# Nanobody design against a peptidase C39-like protein

The target was a peptidase C39-like domain-containing protein from Verrucomicrobiota, possibly one domain of it.

Target sequence: MTNDPLTPSQADRKRTLRLALLCIAFTICGSLGYHFYDHWQTRKRAEAEWSRLGPLEPSGGSFQRPRLELDVPLFRQADDRWRNDKLGNTPATLGAEGCAVASAAMVLASYGIDTDPGRLNKLVTDANGYEGQGWLDWDKAAEVTGNIARKVYEDDPSYKLIDQNLARKNPVIVRLRTESGITHFVVIAGKDGLDYLTRDPGAGAAKGLYPLKEFGSKIEKLRFYEKVK

Starting nanobody, numbered sequentially along the chain: QVQLQESGGGLVQAGGSLRLSCAASRSNVIIYKTNWYRQPPGMQRELVATIRSSGRTKYADSVKGRFTISRDRARNTVYLQMNSLKPEDTGVYYCNAKGVDVETLRGEDYWGQGTQVTVSS

Structure prediction before any mutation:
Amino acid sequence: MTNDPLTPSQADRKRTLRLALLCIAFTICGSLGYHFYDHWQTRKRAEAEWSRLGPLEPSGGSFQRPRLELDVPLFRQADDRWRNDKLGNTPATLGAEGCAVASAAMVLASYGIDTDPGRLNKLVTDANGYEGQGWLDWDKAAEVTGNIARKVYEDDPSYKLIDQNLARKNPVIVRLRTESGITHFVVIAGKDGLDYLTRDPGAGAAKGLYPLKEFGSKIEKLRFYEKVK
Amino acid sequence: QVQLQESGGGLVQAGGSLRLSCAASRSNVIIYKTNWYRQPPGMQRELVATIRSSGRTKYADSVKGRFTISRDRARNTVYLQMNSLKPEDTGVYYCNAKGVDVETLRGEDYWGQGTQVTVSS
């Protein structure tokens, strides 16, 4: 219609609309800027927690889909074939206190080594591979089975270390603790979502492959091997 | 790559004390065990003390009760406090760190350059 100059009242309304649109644009840009900053900070904190060394909740780390299950044999420490065997020169028995050697046997057997908790315990005992009250020397367990495996790690866990081993189809051994303060070792042999799945040589053996969170303990310590042959 | 920098060596009279330090550079390698070794003149290198990231320690029988290994996590440094020093403690002391490369998951083994400790009678 007309391209006439705006009247004073029309010029004021057009200027007000322009200022309102500029305010809206600044608000949107500010909100988007905060959203990207907040997203970046959240990602940075998640990476730090993923890499953090120390006790872990039994669920966390990278989201795993599809469900991952590693082919790790289940050995019961209380199996009648070996439950009464002594751990080294101690009064401790494999059935009562042998979760470490049973967990090692499960991992070594998953590498194709022909072993079980009873035979591994005998080899480790004969090689003086127990300390104190029956503490397994994890290096010795690999050595007495022909150095087909090598111990790579024995310390604090991180989700990153566990997740990266699982991504390479490598099971890991973790130390848990009962409410009564008794240490327990199990094998992490899978993941589903955020839930680590475990093969438990103790009472949990009856559960098969089950979510580690059902044990009700933090992950205190981590051991893992690598197959070298 | 981890760089280990040892310090604190020197000359000390028998019965004296020294504190060795092993500072580790920051890296993508997770150090889970740190050792102190020593090499006496004309002898083989021998393990003196170990500390794991858990804080668990071990000592050679020859130094138990006299040496203490410790860690300062804030400074990324492992210490060896050596008390009641004997001439037999003379040698080059080496820091050794065992770690894992978080990208390859392979075990790594690092050594410092060594620091001389001389205990005079």
């Amino acid at each position: 219609m007309t391209n006439d100059p705006l009247t004073p009242s029309q010029a004021d309304r057009k200027r007000t609309l322009r200022l309102a649109l500029l305010c809206i644009a600044f608000t949107i840009c500010g909100s988007l800027g905060y959203h990207f900053y907040d997203h970046w900070q959240t990602r940075k904190r998640a990476e730090a927690e993923w890499s953090r060394l120390g006790p872990l909740e039994p669920s966390g780390g990278s989201f795993q889909r599809p469900r991952l299950e590693l082919d790790v044999p289940l050995f019961r420490q209380a199996d009648d074939r070996w439950r009464n065997d002594k751990l080294g020169n101690t009064p401790a028995t494999l059935g009562a206190e042998g979760c470490a050697v049973a967990s090692a046997a499960m991992v070594l057997a998953s590498y194709g080594i022909d072993t079980d908790p009873g035979r591994l315990n005998k080899l480790v005992t004969d090689a003086n591979g127990y300390e104190g009250q029956g503490w397994l020397d994890w290096d010795k367990a690999a050595e007495v089975t022909g150095n087909i495996a090598r111990k790579v790690y024995e310390d604090d866990p991180s989700y990153k270390l566990i997740d990266q081993n699982l991504a390479r189809k490598n099971p890991v051994i973790v130390r848990l603790r009962t409410e009564s303060g008794i240490t327990h070792f199990v094998v992490i042999a899978g993941k589903d979502g955020l839930d680590y799945l475990t093969r438990d040589p103790g009472a949990g053996a009856a559960k098969g492959l089950y979510p580690l969170k059902e044990f009700g303990s933090k992950i205190e310590k981590l051991r893992f091997y690598e197959k070298v042959k | 790559q981890v760089q280990l920098q040892e310090s604190g060596g020197g000359l000390v009279q028998a019965g004296g004390s020294l504190r060795l330090s092993c500072a580790a550079s920051r890296s993508n390698v997770i150090i889970y065990k740190t050792n102190w070794y020593r090499q006496p003149p004309g002898m083989q290198r021998e393990l003196v003390a170990t500390i794991r990231s858990s804080g668990r320690t071990k000592y050679a029988d020859s130094v138990k009760g006299r040496f203490t290994i410790s860690r300062d996590r804030a400074r990324n440094t492992v210490y060896l406090q050596m008390n009641s020093l004997k001439p037999e403690d003379t040698g080059v002391y080496y820091c050794n760190a065992k770690g894992v490369d978080v990208e390859t998951l392979r075990g790594e083994d690092y050594w410092g350059q060594g620091t001389q400790v001389t205990v005079s009678s």

All structures and binding outcomes here were computed, not measured.

## Trial 1: Y32->R

Y32->R in CDR1 was predicted to diminish binding. The tyrosine had packed against target strand residues V152, Y153 and D155 and hydrogen-bonded to the V152 backbone. Arginine gave no reliable pose, so any explanation is tentative, but a flexible, charged chain may replace a flat ring poorly here.

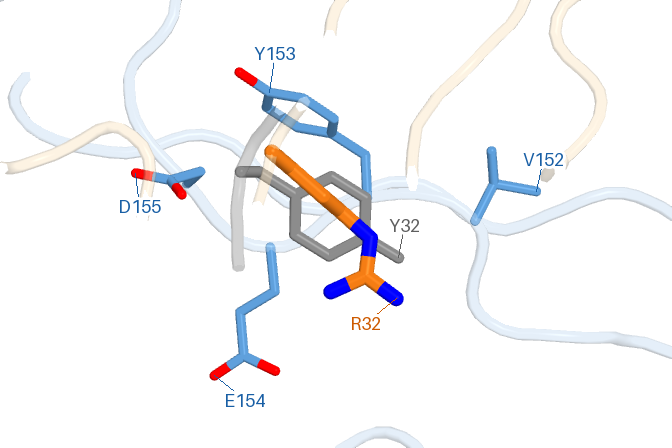
Y32->R near target V152, Y153, E154 and D155, with the old side chain gray, the new one orange and target residues blue. Throughout, dashed lines are the polar contacts of just the one model drawn; some don't hold up in repeat predictions, and the text doesn't count them.

## Trial 2: L105->F

With L105->F in CDR3, predicted binding was weaker. Leucine had rested against Q164, N165 and R168 on a target helix. The variant could not be placed with confidence, leaving the cause unclear, and the starting design remained the current lead.

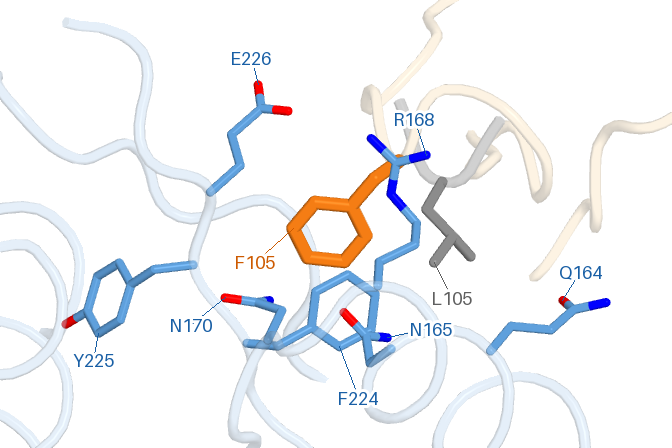
L105->F with target Q164, N165, R168 and F224.

## Trial 3: S53->N and V102->E

Together, S53->N in CDR2 and V102->E in CDR3 were predicted to boost binding greatly, and both were kept. Valine had only grazed target K160 and Q164, whereas glutamate packed against K160 and formed a salt bridge with it. Asparagine gave up serine's hydrogen bond and packing with target D155, while binder R52 gained a hydrogen bond to the target's E154 backbone. The new charge pair is a plausible contributor, though neither change was tested alone.

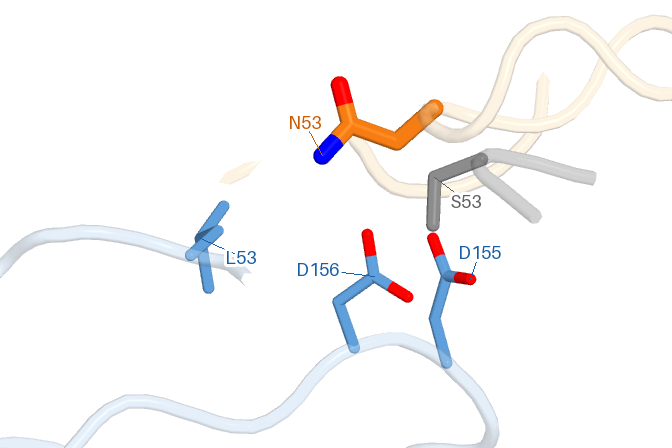
S53->N beside target L53, D155 and D156.

## Trial 4: Y32->W

Y32->W made predicted binding stronger and joined the current lead. Tryptophan preserved the hydrogen bond to the target's V152 backbone and extended the packing from Y153 and D155 to include E154. Binder S54 also gained backbone and side-chain hydrogen bonds to target D155. The larger ring probably covered more of the strand while still offering a hydrogen-bond donor.

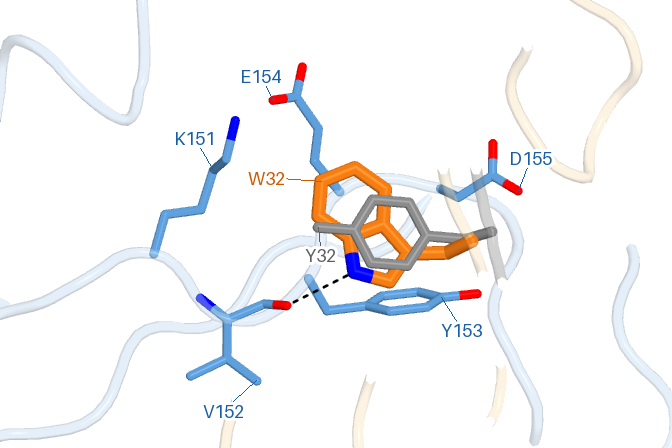
Y32->W along target K151 to D155.

## Trial 5: G107->S

G107->S in CDR3 left predicted binding about the same and was not kept. Glycine's backbone hydrogen bond to target R150 gave way to serine packing against target V152, apparently an even trade.

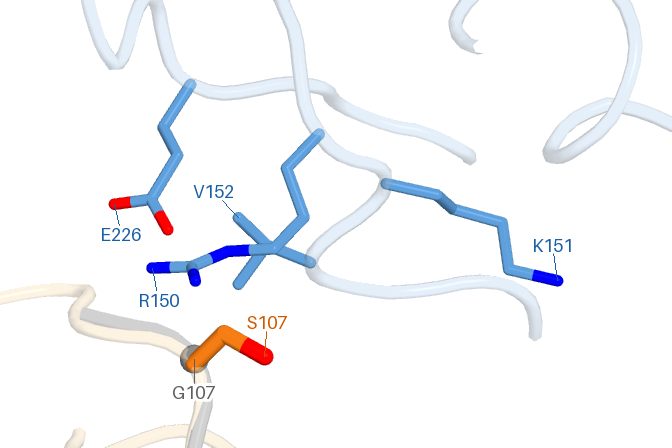
G107->S near target R150, K151, V152 and E226.

## Trial 6: I30->S and E102->Q

Predicted binding was weaker after I30->S in CDR1 and E102->Q. Isoleucine had packed against target L161, but the small, polar serine made no lasting contact. Neutral glutamine lost the salt bridge to target K160 and only brushed that helix, and binder W32 stopped packing on target D155. Gains elsewhere, including a salt bridge from binder R106 to target E226, evidently did not compensate.

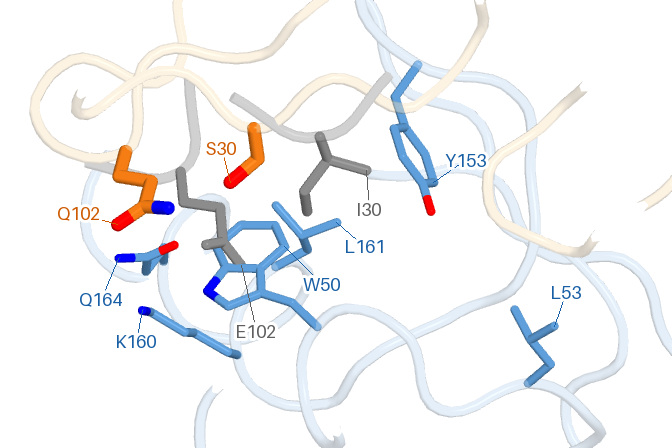
I30->S and E102->Q with target L53, Y153, K160, L161 and Q164.

## Trial 7: I30->Y and R52->N

The pair I30->Y and R52->N, the latter in CDR2, was predicted to diminish binding. Tyrosine packed against target L53 and Y153 instead of L161. Arginine had held target E154 through a salt bridge and a hydrogen bond to its backbone, and the shorter, uncharged asparagine kept neither. Binder S54 also lost both bonds to target D155. A loosened CDR2 could explain the result, though the tyrosine may have contributed.

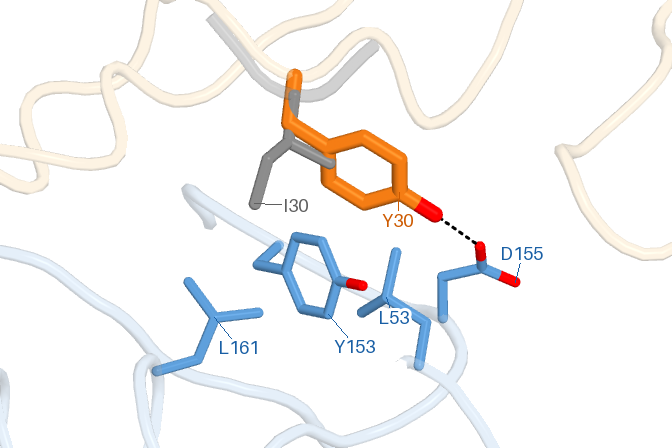
I30->Y among target L53, Y153, D155 and L161.

## Trial 8: W32->Y and E102->V

Combining W32->Y with E102->V made predicted binding much weaker. Tyrosine still hydrogen-bonded to the target's V152 backbone but no longer packed on E154, and binder S54 lost its bonds to target D155. Valine touched target K160 but could not pair with its charge. Since position 32 alone had made a plainer, smaller difference in trial 4, the glutamate probably mattered too.

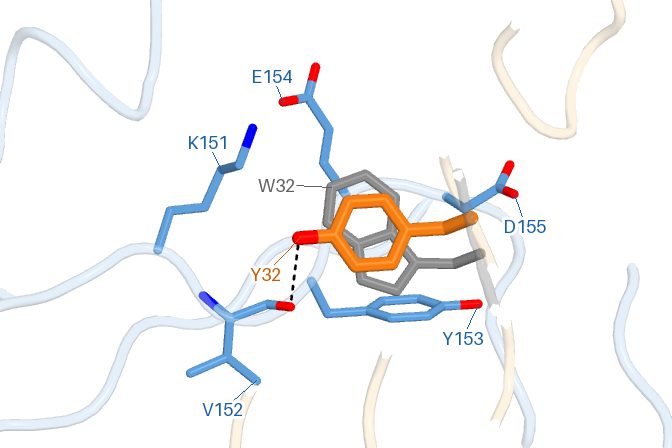
W32->Y along target K151 to D155.

## Trial 9: G99->E and E102->N

G99->E and E102->N, both in CDR3, weakened predicted binding. Glycine had lightly touched target V152, and the glutamate replacing it found no stable partner. Asparagine lost the packing and salt bridge with target K160, and binder V100 came off target F224. An acid at position 99 apparently could not substitute for one at 102.

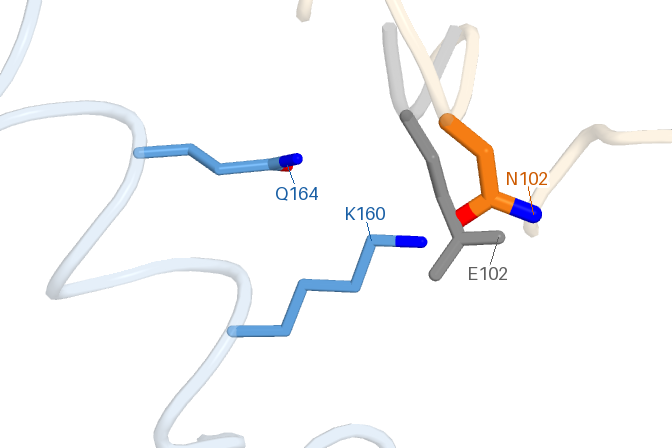
E102->N beside target K160 and Q164.

## Trial 10: L105->F

Made on the current lead, L105->F had little effect on predicted binding and was not adopted. Phenylalanine kept leucine's contacts with target Q164 and R168 and exchanged N165 for K160 and L161. Binder T104 gained a backbone hydrogen bond to target R168, and binder R106 a salt bridge to target E226, with no net benefit. The contrast with trial 2 suggests that tolerance of this ring depended on the rest of the interface.

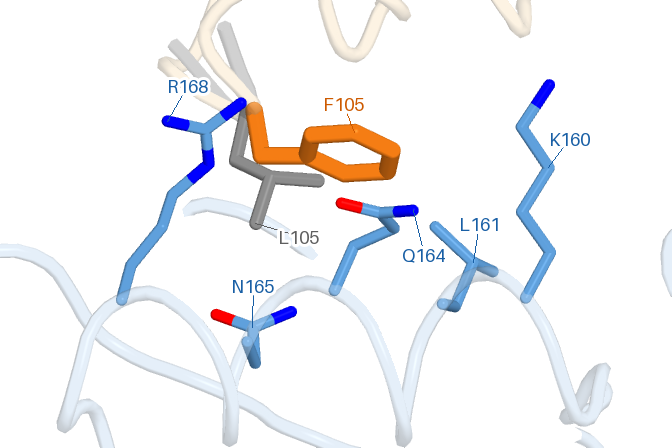
L105->F against target K160, L161, Q164, N165 and R168.

## Trial 11: N53->P

N53->P was predicted to diminish binding. In the current lead, the asparagine's backbone hydrogen-bonded to target D155. Proline only packed against that residue, and neighboring binder S54 lost both of its bonds to it. Proline has no backbone NH and restricts loop shape, either of which could have disrupted this network.

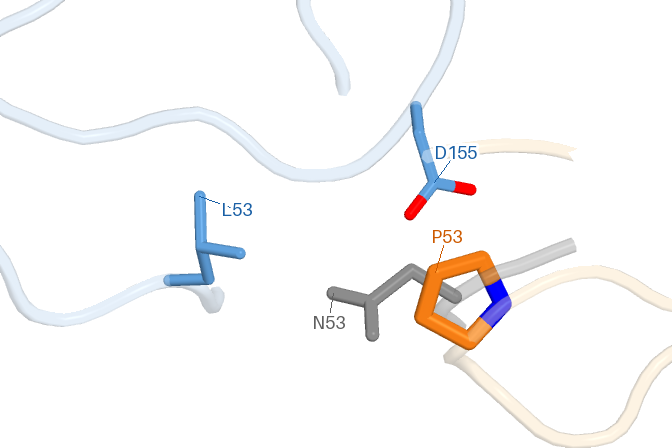
N53->P near target L53 and D155.

## Trial 12: W32->H and N53->Q

Predicted binding fell sharply with W32->H and N53->Q. Glutamine retained the backbone hydrogen bond to target D155. Histidine kept the bond to the target's V152 backbone but packed only on Y153, losing E154 and D155. This points tentatively to the smaller ring, and suggests that the hydrogen bond at position 32 was not enough without broad packing.

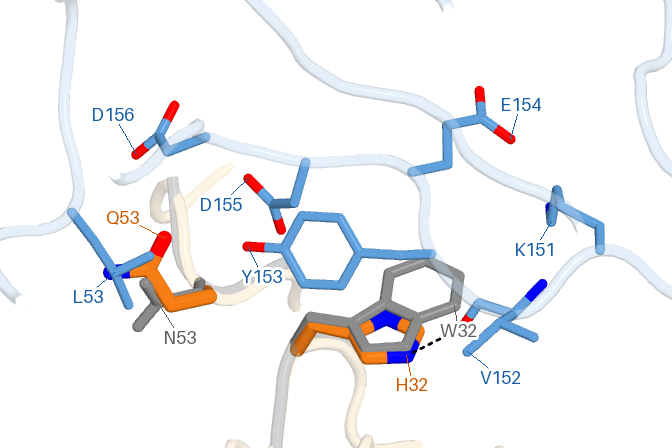
W32->H and N53->Q with target L53 and K151 to D156.

## Trial 13: N53->D and G99->Y

With N53->D and G99->Y, predicted binding was far weaker. Aspartate packed against target D155 but lost the backbone hydrogen bond, and it brought a negative charge to an acidic stretch, which may have been repulsive. Tyrosine made no persistent contact where glycine had grazed target V152, and may have disturbed CDR3. Binder I30 gained packing on target L53, but the overall loss cannot be assigned to either change.

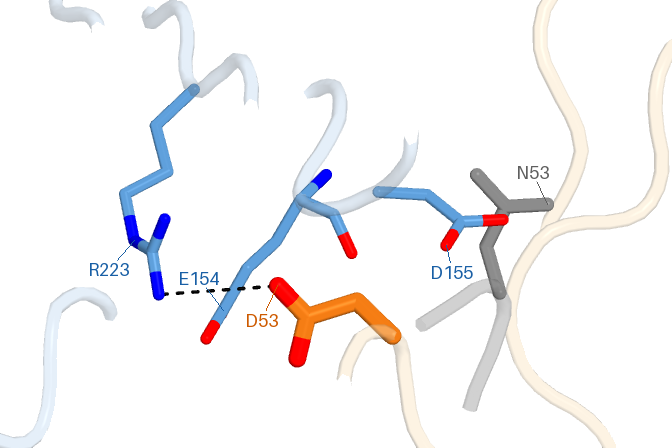
N53->D near target E154, D155 and R223, with the old binder laid onto the new pose.

## Trial 14: I30->L

I30->L was predicted to boost binding and became part of the current lead. Isoleucine had packed on target L161, while leucine reached both L161 and the target's loop residue L53. Binder R52 added packing on target D155, and binder E102 on target L161. Leucine branches farther from the backbone, which may have suited this hydrophobic patch better.

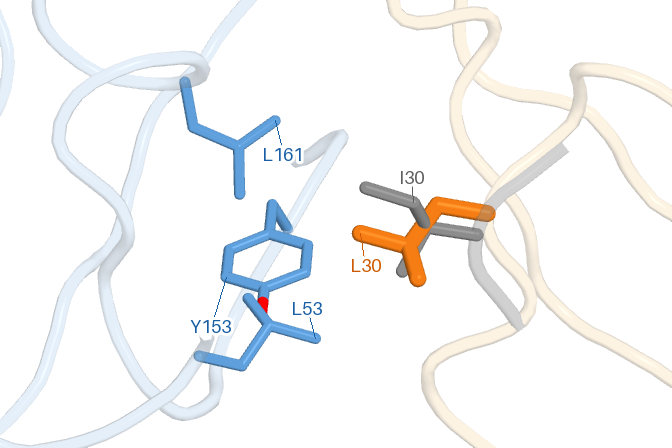
I30->L among target L53, Y153 and L161.

## Trial 15: W32->N and L105->W

W32->N with L105->W left predicted binding much weaker. W32 had covered target K151 through D155, and L105 had lain against target Q164, N165 and R168. No trustworthy pose emerged for the variant. Losing the large ring on the strand and adding bulk at the helix are both possible causes.

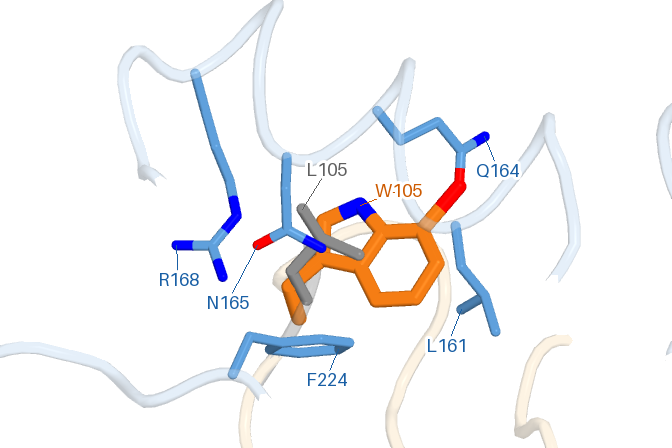
L105->W near target L161, Q164, N165, R168 and F224.

## Final design

The best design came from trial 14 and carried I30->L, Y32->W, S53->N and V102->E. Its interface was modelled with confidence, and its predicted binding was far stronger than that of the starting nanobody.

Final sequence: QVQLQESGGGLVQAGGSLRLSCAASRSNVLIWKTNWYRQPPGMQRELVATIRNSGRTKYADSVKGRFTISRDRARNTVYLQMNSLKPEDTGVYYCNAKGVDEETLRGEDYWGQGTQVTVSS

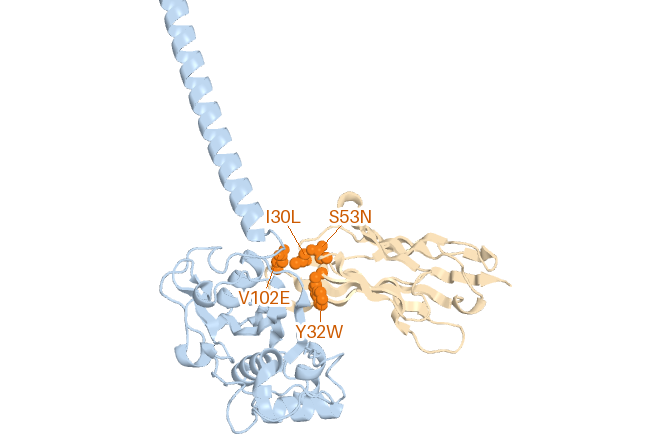
The final complex, with the target pale blue, the binder pale orange and side chains that differ from the start as orange spheres.

## What the target wants

On the target's K151 to D155 strand, the predictions favored a large aromatic residue at binder position 32 that could also hydrogen-bond to the V152 backbone. Tryptophan did best. Beside it, they favored binder R52 paired with target E154, and binder N53 and S54 hydrogen-bonded to target D155.

On the target helix, they favored glutamate at binder position 102 next to K160, although the final model showed packing there without the earlier salt bridge. Leucine suited binder position 30, spanning target L53 and L161. Leucine also sufficed at binder position 105, against target Q164, N165 and R168, where aromatic rings brought no gain. Binder V100, never varied, packed on target V152, Y153 and F224.

The predictions argued against arginine or smaller side chains at binder position 32, and against proline at 53. Designs also fared worse with aspartate at 53, serine or tyrosine at 30, asparagine at 52, a neutral residue at 102 or a large side chain at 99, though each of those was tested only alongside another change.